# A nanobody against the sulfur carrier protein ThiS

The starting design is a 126-residue nanobody (VHH) that sits against loops and short helices of ThiS from Actinomycetota, mainly through CDR2 and CDR3.

Target sequence: MIEIFLNGSLRRVPELTTIDGLIESIGLQKKGVAIAVNSEVIPRSNWTEKSLLPQDKVELLTIAQGG

Starting design: EVQLQASGGGLVQAGGSLRLSCAASGRTSSIKLMAWFRQAPGKEREFVTAINVGDGGTSYTDSVKGRFTISRDNAKNTVYLEMNSLKPEDTAVYYCATRSRSNAYPPDDPGAYDYWGQGTQVTVSS

Structure prediction before any mutation:
């Protein structure tokens, strides 16, 4: 297990957890969500490939739909 | 489906080295994580190490850190386990395994792996 911060709250996840895996583990739908790790927005195409590291600061951002 | 072929096992004296290989074939483009487990006689299968196919990140069980190294040939869907400073306690059948789904599960949970090889015997004599 490693410790990360998800929207400022401490969370423990397994080693080698990807961004895609984190989203799945918390039950979020992927639509309308952007992810930043350590203040860098991570393209959706990289979510299945990028592993989280200890102490990563992960931010879930809801993308506004037009209007 | 994925087929896994582990090889490279053998008999070695304590302090020696071996290199194991695990070649994946079949539907290999979906593989997310590749791992080595081992099972000694009379014991349950235990996690040794894993590597993330996407970014090359690794995890090792504590008893092998500094002695074992996992690596992967991205072009050939083959993982290697370089085992140095071998101890009699490392004697086991070594299995490779792959996971094609989300990486939300612990790498050390054998139930999270979709495909398994037949294993290769490693025997370390004292």
């Amino acid at each position: 297990m490693i410790e990360i911060f998800l929207n400022g709250s401490l969370r423990r996840v397994p080693e080698l957890t990807t961004i895609d895996g984190l989203i799945e583990s918390i039950g979020l739908q992927k639509k309308g969500v952007a992810i930043a790790v350590n203040s860098e927005v991570i393209p959706r195409s990289n979510w299945t490939e990028k592993s989280l590291l200890p102490q990563d600061k992960v931010e879930l951002l809801t993308i506004a739909q037009g209007g | 489906e994925v087929q896994l072929q582990a090889s490279g096992g053998g008999l070695v004296q304590a302090g020696g080295s071996l290199r194991l290989s695990c070649a994946a074939s079949g539907r290999t483009s979906s593989i997310k994580l590749m791992a080595w487990f081992r099972q000694a006689p009379g014991k349950e299968r235990e996690f040794v190490t894993a590597i993330n196919v996407g970014d090359g990140g690794t995890s090792y069980t504590d008893s092998v850190k500094g002695r074992f190294t996992i690596s992967r040939d991205n072009a050939k869907n083959t993982v290697y386990l370089e085992m140095n400073s071998l101890k009699p306690e490392d004697t086991a059948v070594y299995y490779c395994a792959t996971r094609s789904r989300s990486n939300a599960y612990p790498p050390d949970d054998p139930g999270a792996y979709d495909y398994w090889g037949q294993g290769t015997q490693v025997t370390v004599s004292s």

Residues are numbered sequentially along each chain, without an antibody numbering scheme. All structures and binding effects here are computed predictions, and none is an experimental measurement.

In CDR2, Asn52 and Asp55 hydrogen-bond to target Ser51, and Ser59 to target Glu15. The binder's Leu33, Ser59 and Pro107 gather around target Leu16. In CDR3, Ser102 hydrogen-bonds to target Glu24, while Asn103, Ala104 and Pro106 rest against target Thr18, Gly21 and Pro14, respectively.

## N103S

Asn103 in CDR3 lies against target Thr18. When introduced into this binder, N103S is predicted to have no real effect on binding, so the starting design remains the running best. The shorter serine only grazes target Leu16, Thr17, Thr18 and Gly21, and binder Ser102 loses its hydrogen bond to target Glu24. Neither original contact seems essential.

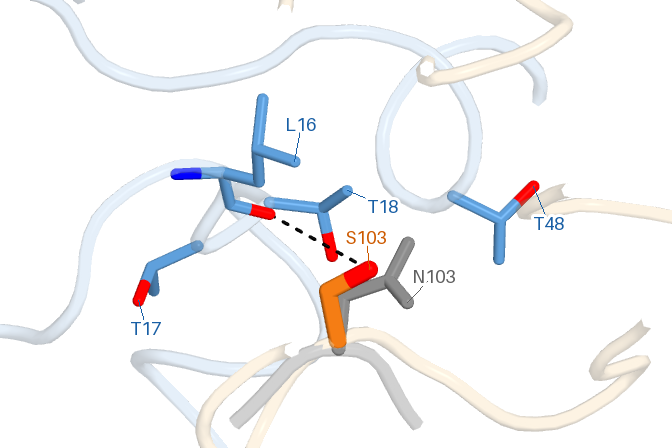
N103S, with the old side chain in gray, the new one in orange, and target Leu16, Thr17, Thr18 and Thr48 in blue. Each close-up shows one of several predicted models, with close polar atoms joined by dashes; the text follows the consensus of the predictions, so the two can differ.

## D55T and T58I

In CDR2, Asp55 hydrogen-bonds to the backbone and side chain of target Ser51, and Thr58 brushes target Leu16. The computed read on this pair is a probable loss in affinity. The variant cannot be placed reliably on the target. Removing the carboxylate that accepts those bonds is a plausible cause, though neither mutation is isolated.

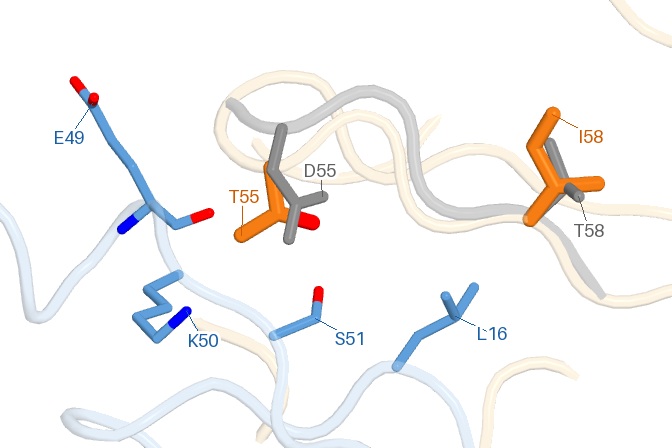
D55T and T58I laid onto the earlier design's pose, with target Leu16, Glu49, Lys50 and Ser51.

## G54S

Gly54 in CDR2 just reaches target Glu49. If G54S is tested, it is expected to come out level with the running best, and it is not kept. Serine settles against Glu49, and binder Asn52 gains a hydrogen bond to that residue's backbone, yet these contacts bring no evident advantage.

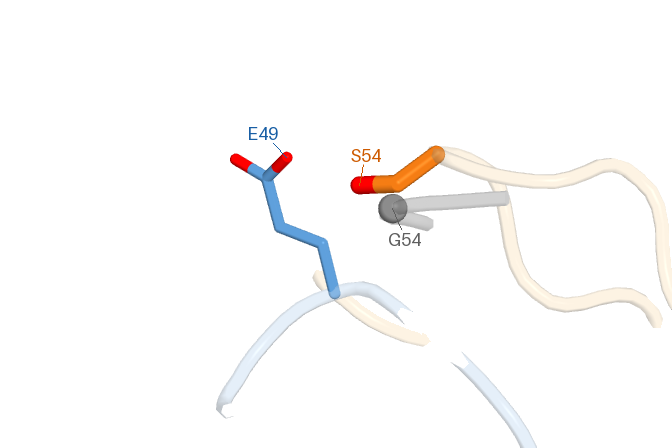
G54S beside target Glu49.

## A50M and N103L

The binder's Ala50 lightly touches target Leu16, and its Asn103 meets target Thr18. With both mutations present, the binder's hold is predicted to loosen. No dependable binding arrangement emerges. Methionine may be too long for the space beside Leu16, but the leucine could also be responsible.

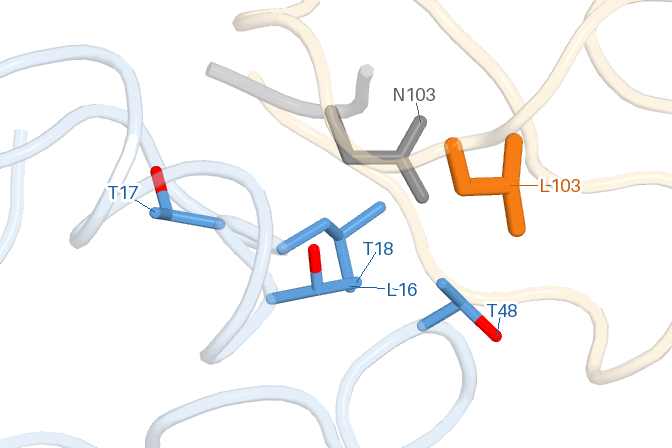
N103L with target Leu16, Thr17, Thr18 and Thr48.

## S102K and A104G

In CDR3, Ser102 bonds to target Glu24 and Ala104 rests on target Gly21. Introduced together, these mutations are predicted to impair binding. The variant's position is uncertain, so there is no evidence that lysine forms a salt bridge with the nearby acids. Its length or glycine's flexibility may unsettle the loop.

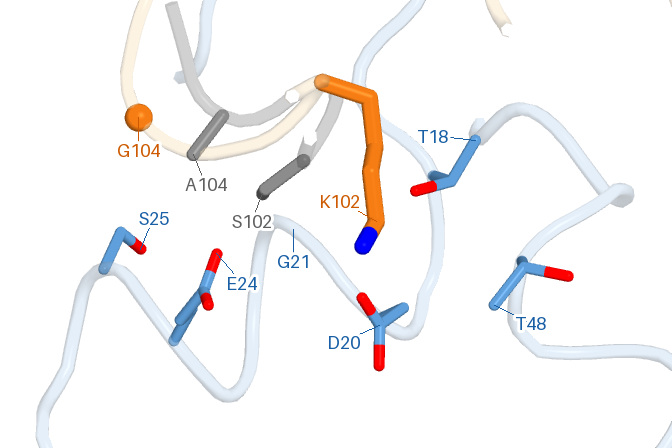
S102K and A104G laid onto the earlier design's pose, with target Thr18, Asp20, Gly21, Glu24, Ser25 and Thr48.

## G57V

Gly57 in CDR2 makes only glancing contact with target Leu16. The computed read on G57V is a probable gain in affinity, and the variant becomes the running best. Valine nestles against target Leu16, Ser51 and Leu53, likely burying nonpolar surface that glycine leaves open. This apparently outweighs the contacts that binder Ser102, Asn103 and Ala104 give up with target Glu24, Thr18 and Gly21.

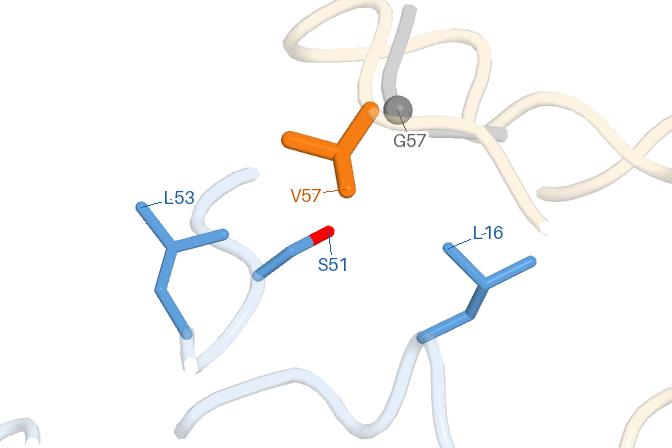
G57V with target Leu16, Ser51 and Leu53.

## D55E

Binder Asp55 still lies against target Ser51 and hydrogen-bonds to it. If D55E is tested, it is expected to come out far behind the running best. The model finds no convincing placement. Glutamate keeps the charge and adds a single methylene, which suggests that the site depends on the exact reach of aspartate.

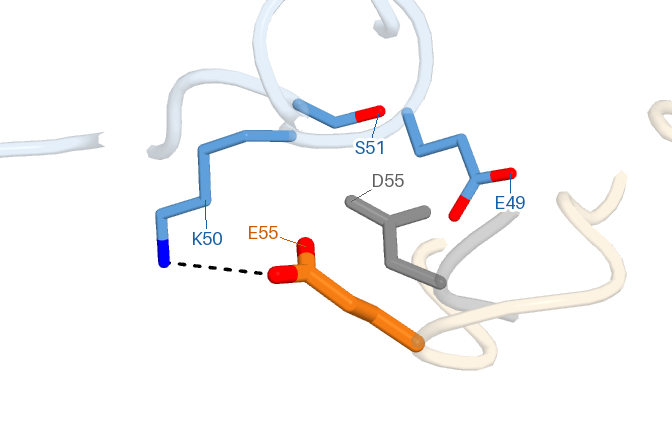
D55E with target Glu49, Lys50 and Ser51.

## V57F

Binder Val57 spans target Leu16, Ser51 and Leu53. With V57F present, the modelled hold on the target loosens. Phenylalanine stays in close contact with Leu53 alone. The ring is probably too large for the spot that valine fills, so its extra hydrophobic area goes unused.

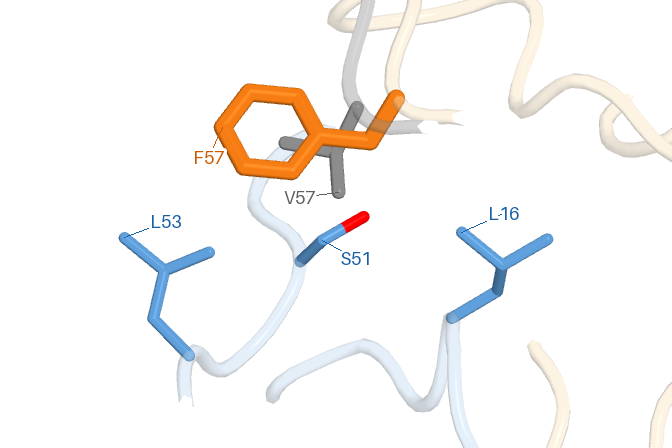
V57F with target Leu16, Ser51 and Leu53.

## P107M

Pro107 in CDR3 sits against target Glu15 and Leu16. When introduced into this binder, P107M is predicted to impair binding. Methionine keeps both partners, and binder Asn103 regains target Thr18, so the contacts do not explain the loss. Proline's ring restricts the backbone and may help shape the loop.

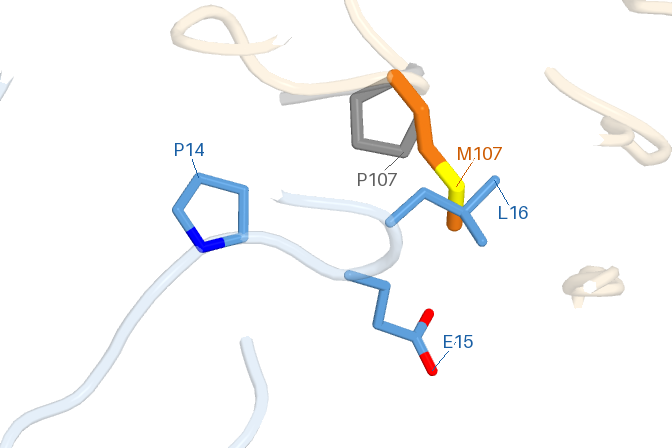
P107M with target Pro14, Glu15 and Leu16.

## D55G and S59T

Binder Asp55 bonds to target Ser51, while binder Ser59 bonds to target Glu15 and leans on both Glu15 and Leu16. The computed read on this pair is a large loss in affinity. The variant has no well-defined position. Losing the aspartate fits the other results at position 55, although threonine's added methyl may contribute.

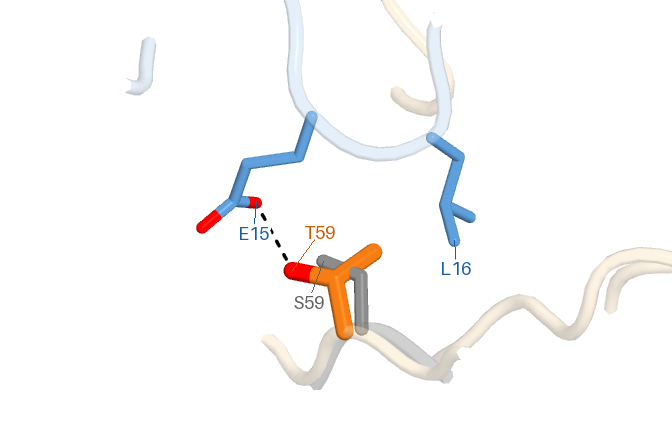
S59T with target Glu15 and Leu16.

## S102T and Y105V

In CDR3, Ser102 now rests against target Asp20, and Tyr105 skims target Pro14. If this pair is tested, it is expected to come out ahead of the running best, and both mutations are carried forward with G57V. Thr102 hydrogen-bonds to target Asp20, fits against Asp20 and Thr48, and forms a backbone-to-backbone hydrogen bond with target Gly21. Val105 remains at the edge of Pro14. The contacts point to threonine, which offers both a hydroxyl and a methyl, but no variant separates the mutations.

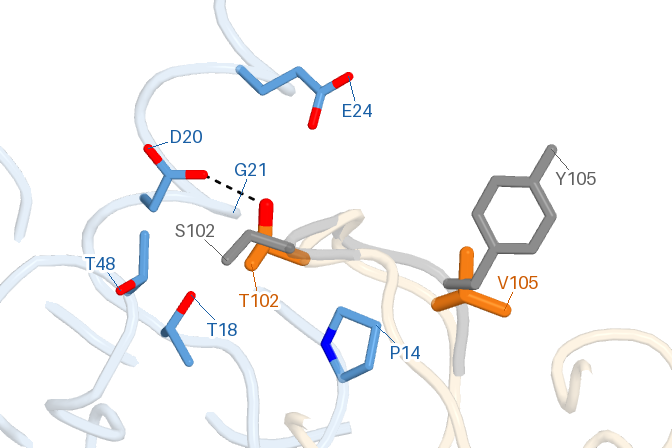
S102T and Y105V with target Pro14, Thr18, Asp20, Gly21, Glu24 and Thr48.

## S59L and P107Y

Binder Ser59 bonds to target Glu15 and touches target Leu16, and binder Pro107 lies against both. With these mutations present, the hold is predicted to loosen. Leu59 contacts both residues but cannot make the hydrogen bond, and Tyr107 keeps only Glu15. Binder Val57 and Pro106 also slip from target Leu16 and Pro14, suggesting that the added bulk disturbs neighboring contacts.

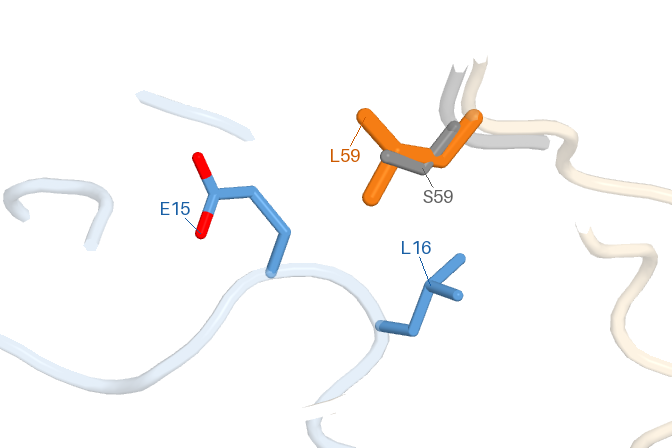
S59L with target Glu15 and Leu16.

## A50L and P107V

Binder Ala50 grazes target Leu16, and binder Pro107 meets target Glu15 and Leu16. Introduced together, these mutations are predicted to impair binding severely. The modelled complex is too uncertain to supply contacts. Crowding around Leu16, loss of proline's rigidity, or both could be responsible.

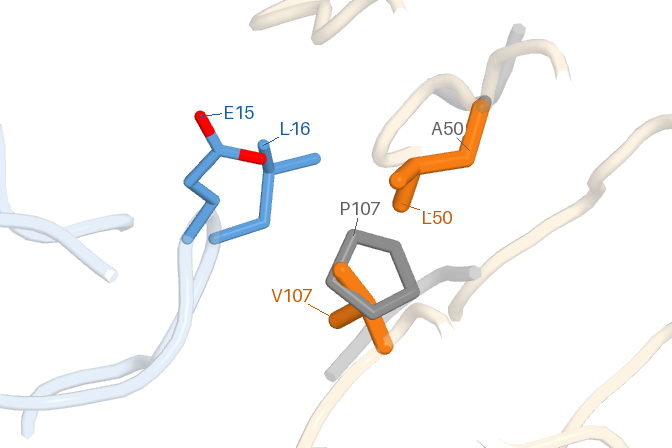
P107V and A50L with target Glu15 and Leu16.

## D55T and A104F

Binder Asp55 bonds to target Ser51, and binder Ala104 brushes target Pro14, Thr17, Gly21 and Ser25. The computed read here is a large drop in affinity. The binder cannot be positioned reliably, as with the earlier replacements of Asp55. That loss is a likely cause, and the phenylalanine may add crowding.

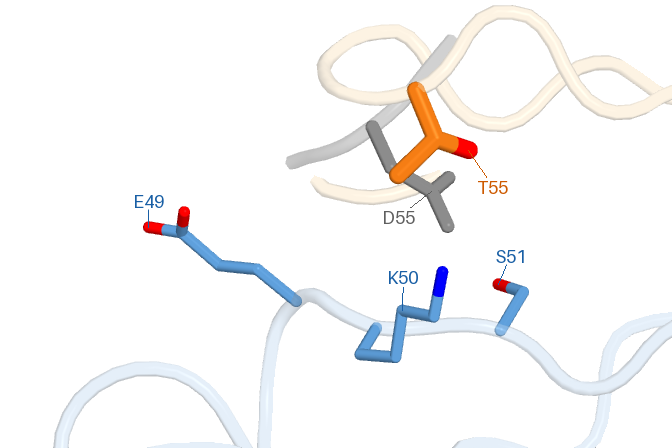
D55T with target Glu49, Lys50 and Ser51.

## A104V and P106G

In CDR3, Ala104 sits loosely by target Pro14, Thr17, Gly21 and Ser25, and Pro106 rests on Pro14. If this pair is tested, it is expected to fall behind the running best. Val104 presses against Pro14 and Ser25, and binder Thr102 gains target Thr18, but Gly106 hardly reaches Pro14. Losing proline's contact and stiffness may cost more than those additions return.

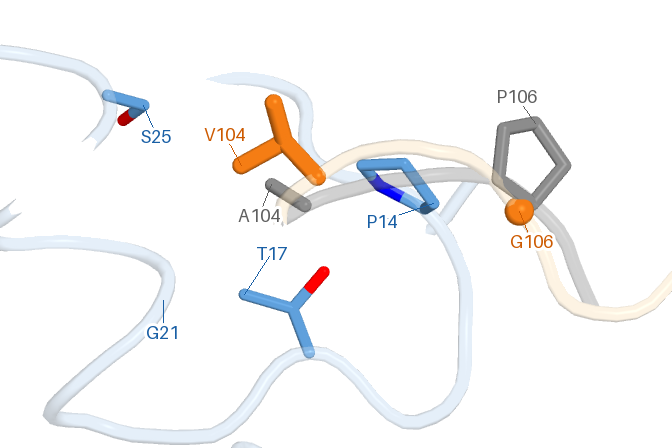
A104V and P106G with target Pro14, Thr17, Gly21 and Ser25.

## A50P

Binder Ala50 is in faint contact with target Leu16. With A50P present, the hold is predicted to loosen. Proline meets Leu16 more fully, while binder Ser59 and Pro107 lose their packing there and binder Asp55 sits less snugly on target Ser51. Proline lacks a backbone NH and may distort the strand leading into the CDR2 loop.

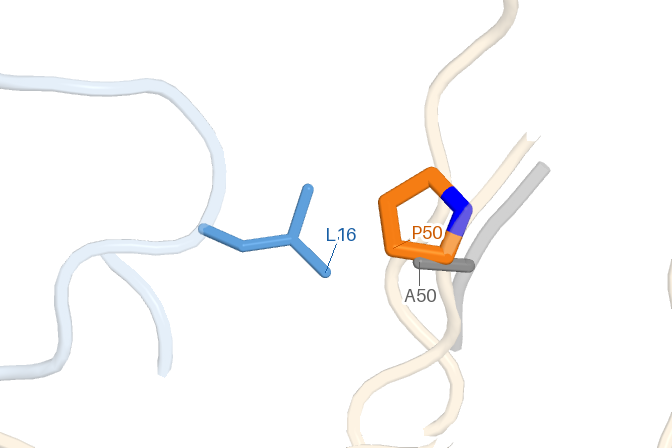
A50P beside target Leu16.

## A50V and G54H

The binder's Ala50 and Gly54 lightly touch target Leu16 and Glu49, respectively. Introduced together, these mutations are predicted to improve binding, and the variant becomes the running best. Val50 fits against Leu16 and His54 against Glu49, and either could account for the gain. The same neighboring contacts disappear as with A50P, so those losses alone are unlikely to explain the proline result. Valine, unlike proline, is well suited to a beta strand.

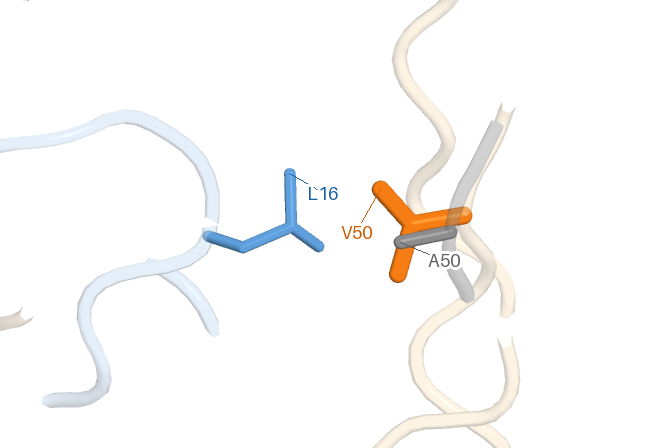
A50V beside target Leu16.

## The design with A50V, G54H, G57V, S102T and Y105V

This variant is the best overall. It is predicted to bind far better than the starting design, with moderate confidence in the modelled interface.

Final design: EVQLQASGGGLVQAGGSLRLSCAASGRTSSIKLMAWFRQAPGKEREFVTVINVHDGVTSYTDSVKGRFTISRDNAKNTVYLEMNSLKPEDTAVYYCATRSRTNAVPPDDPGAYDYWGQGTQVTVSS

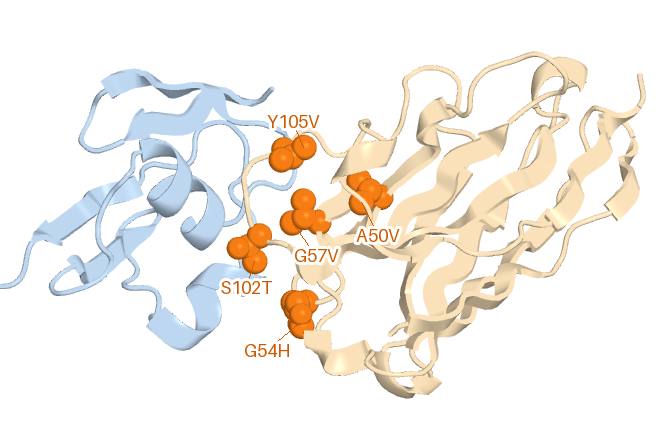
The whole final complex, with the target in pale blue, the binder in pale orange and the side chains that differ from the start as orange spheres.

## What ThiS wants from a binder

The predictions favor compact nonpolar side chains around target Leu16 and Leu53. Valine at binder position 57 is the clearest case, beating both glycine and phenylalanine in single mutations. The binder's Leu33 and Val50 add further cover over Leu16.

Around that patch, they favor short polar side chains. The binder's Asp55 and Asn52 hydrogen-bond to target Ser51, its Ser59 to target Glu15, and its Thr102 to target Asp20. In the final model, binder Lys32 also bonds to target Thr48, and Asn52 to the backbone of target Glu49, where binder His54 rests. Support for Val50, His54, Thr102 and Val105 comes only from paired mutations.

The predictions also favor keeping binder Pro106 and Pro107 against target Pro14 and Glu15. They argue against an aromatic ring at binder position 57, proline at 50 and, less certainly, long side chains at 50 or 59. Most consistently, they disfavor replacing Asp55, even with glutamate.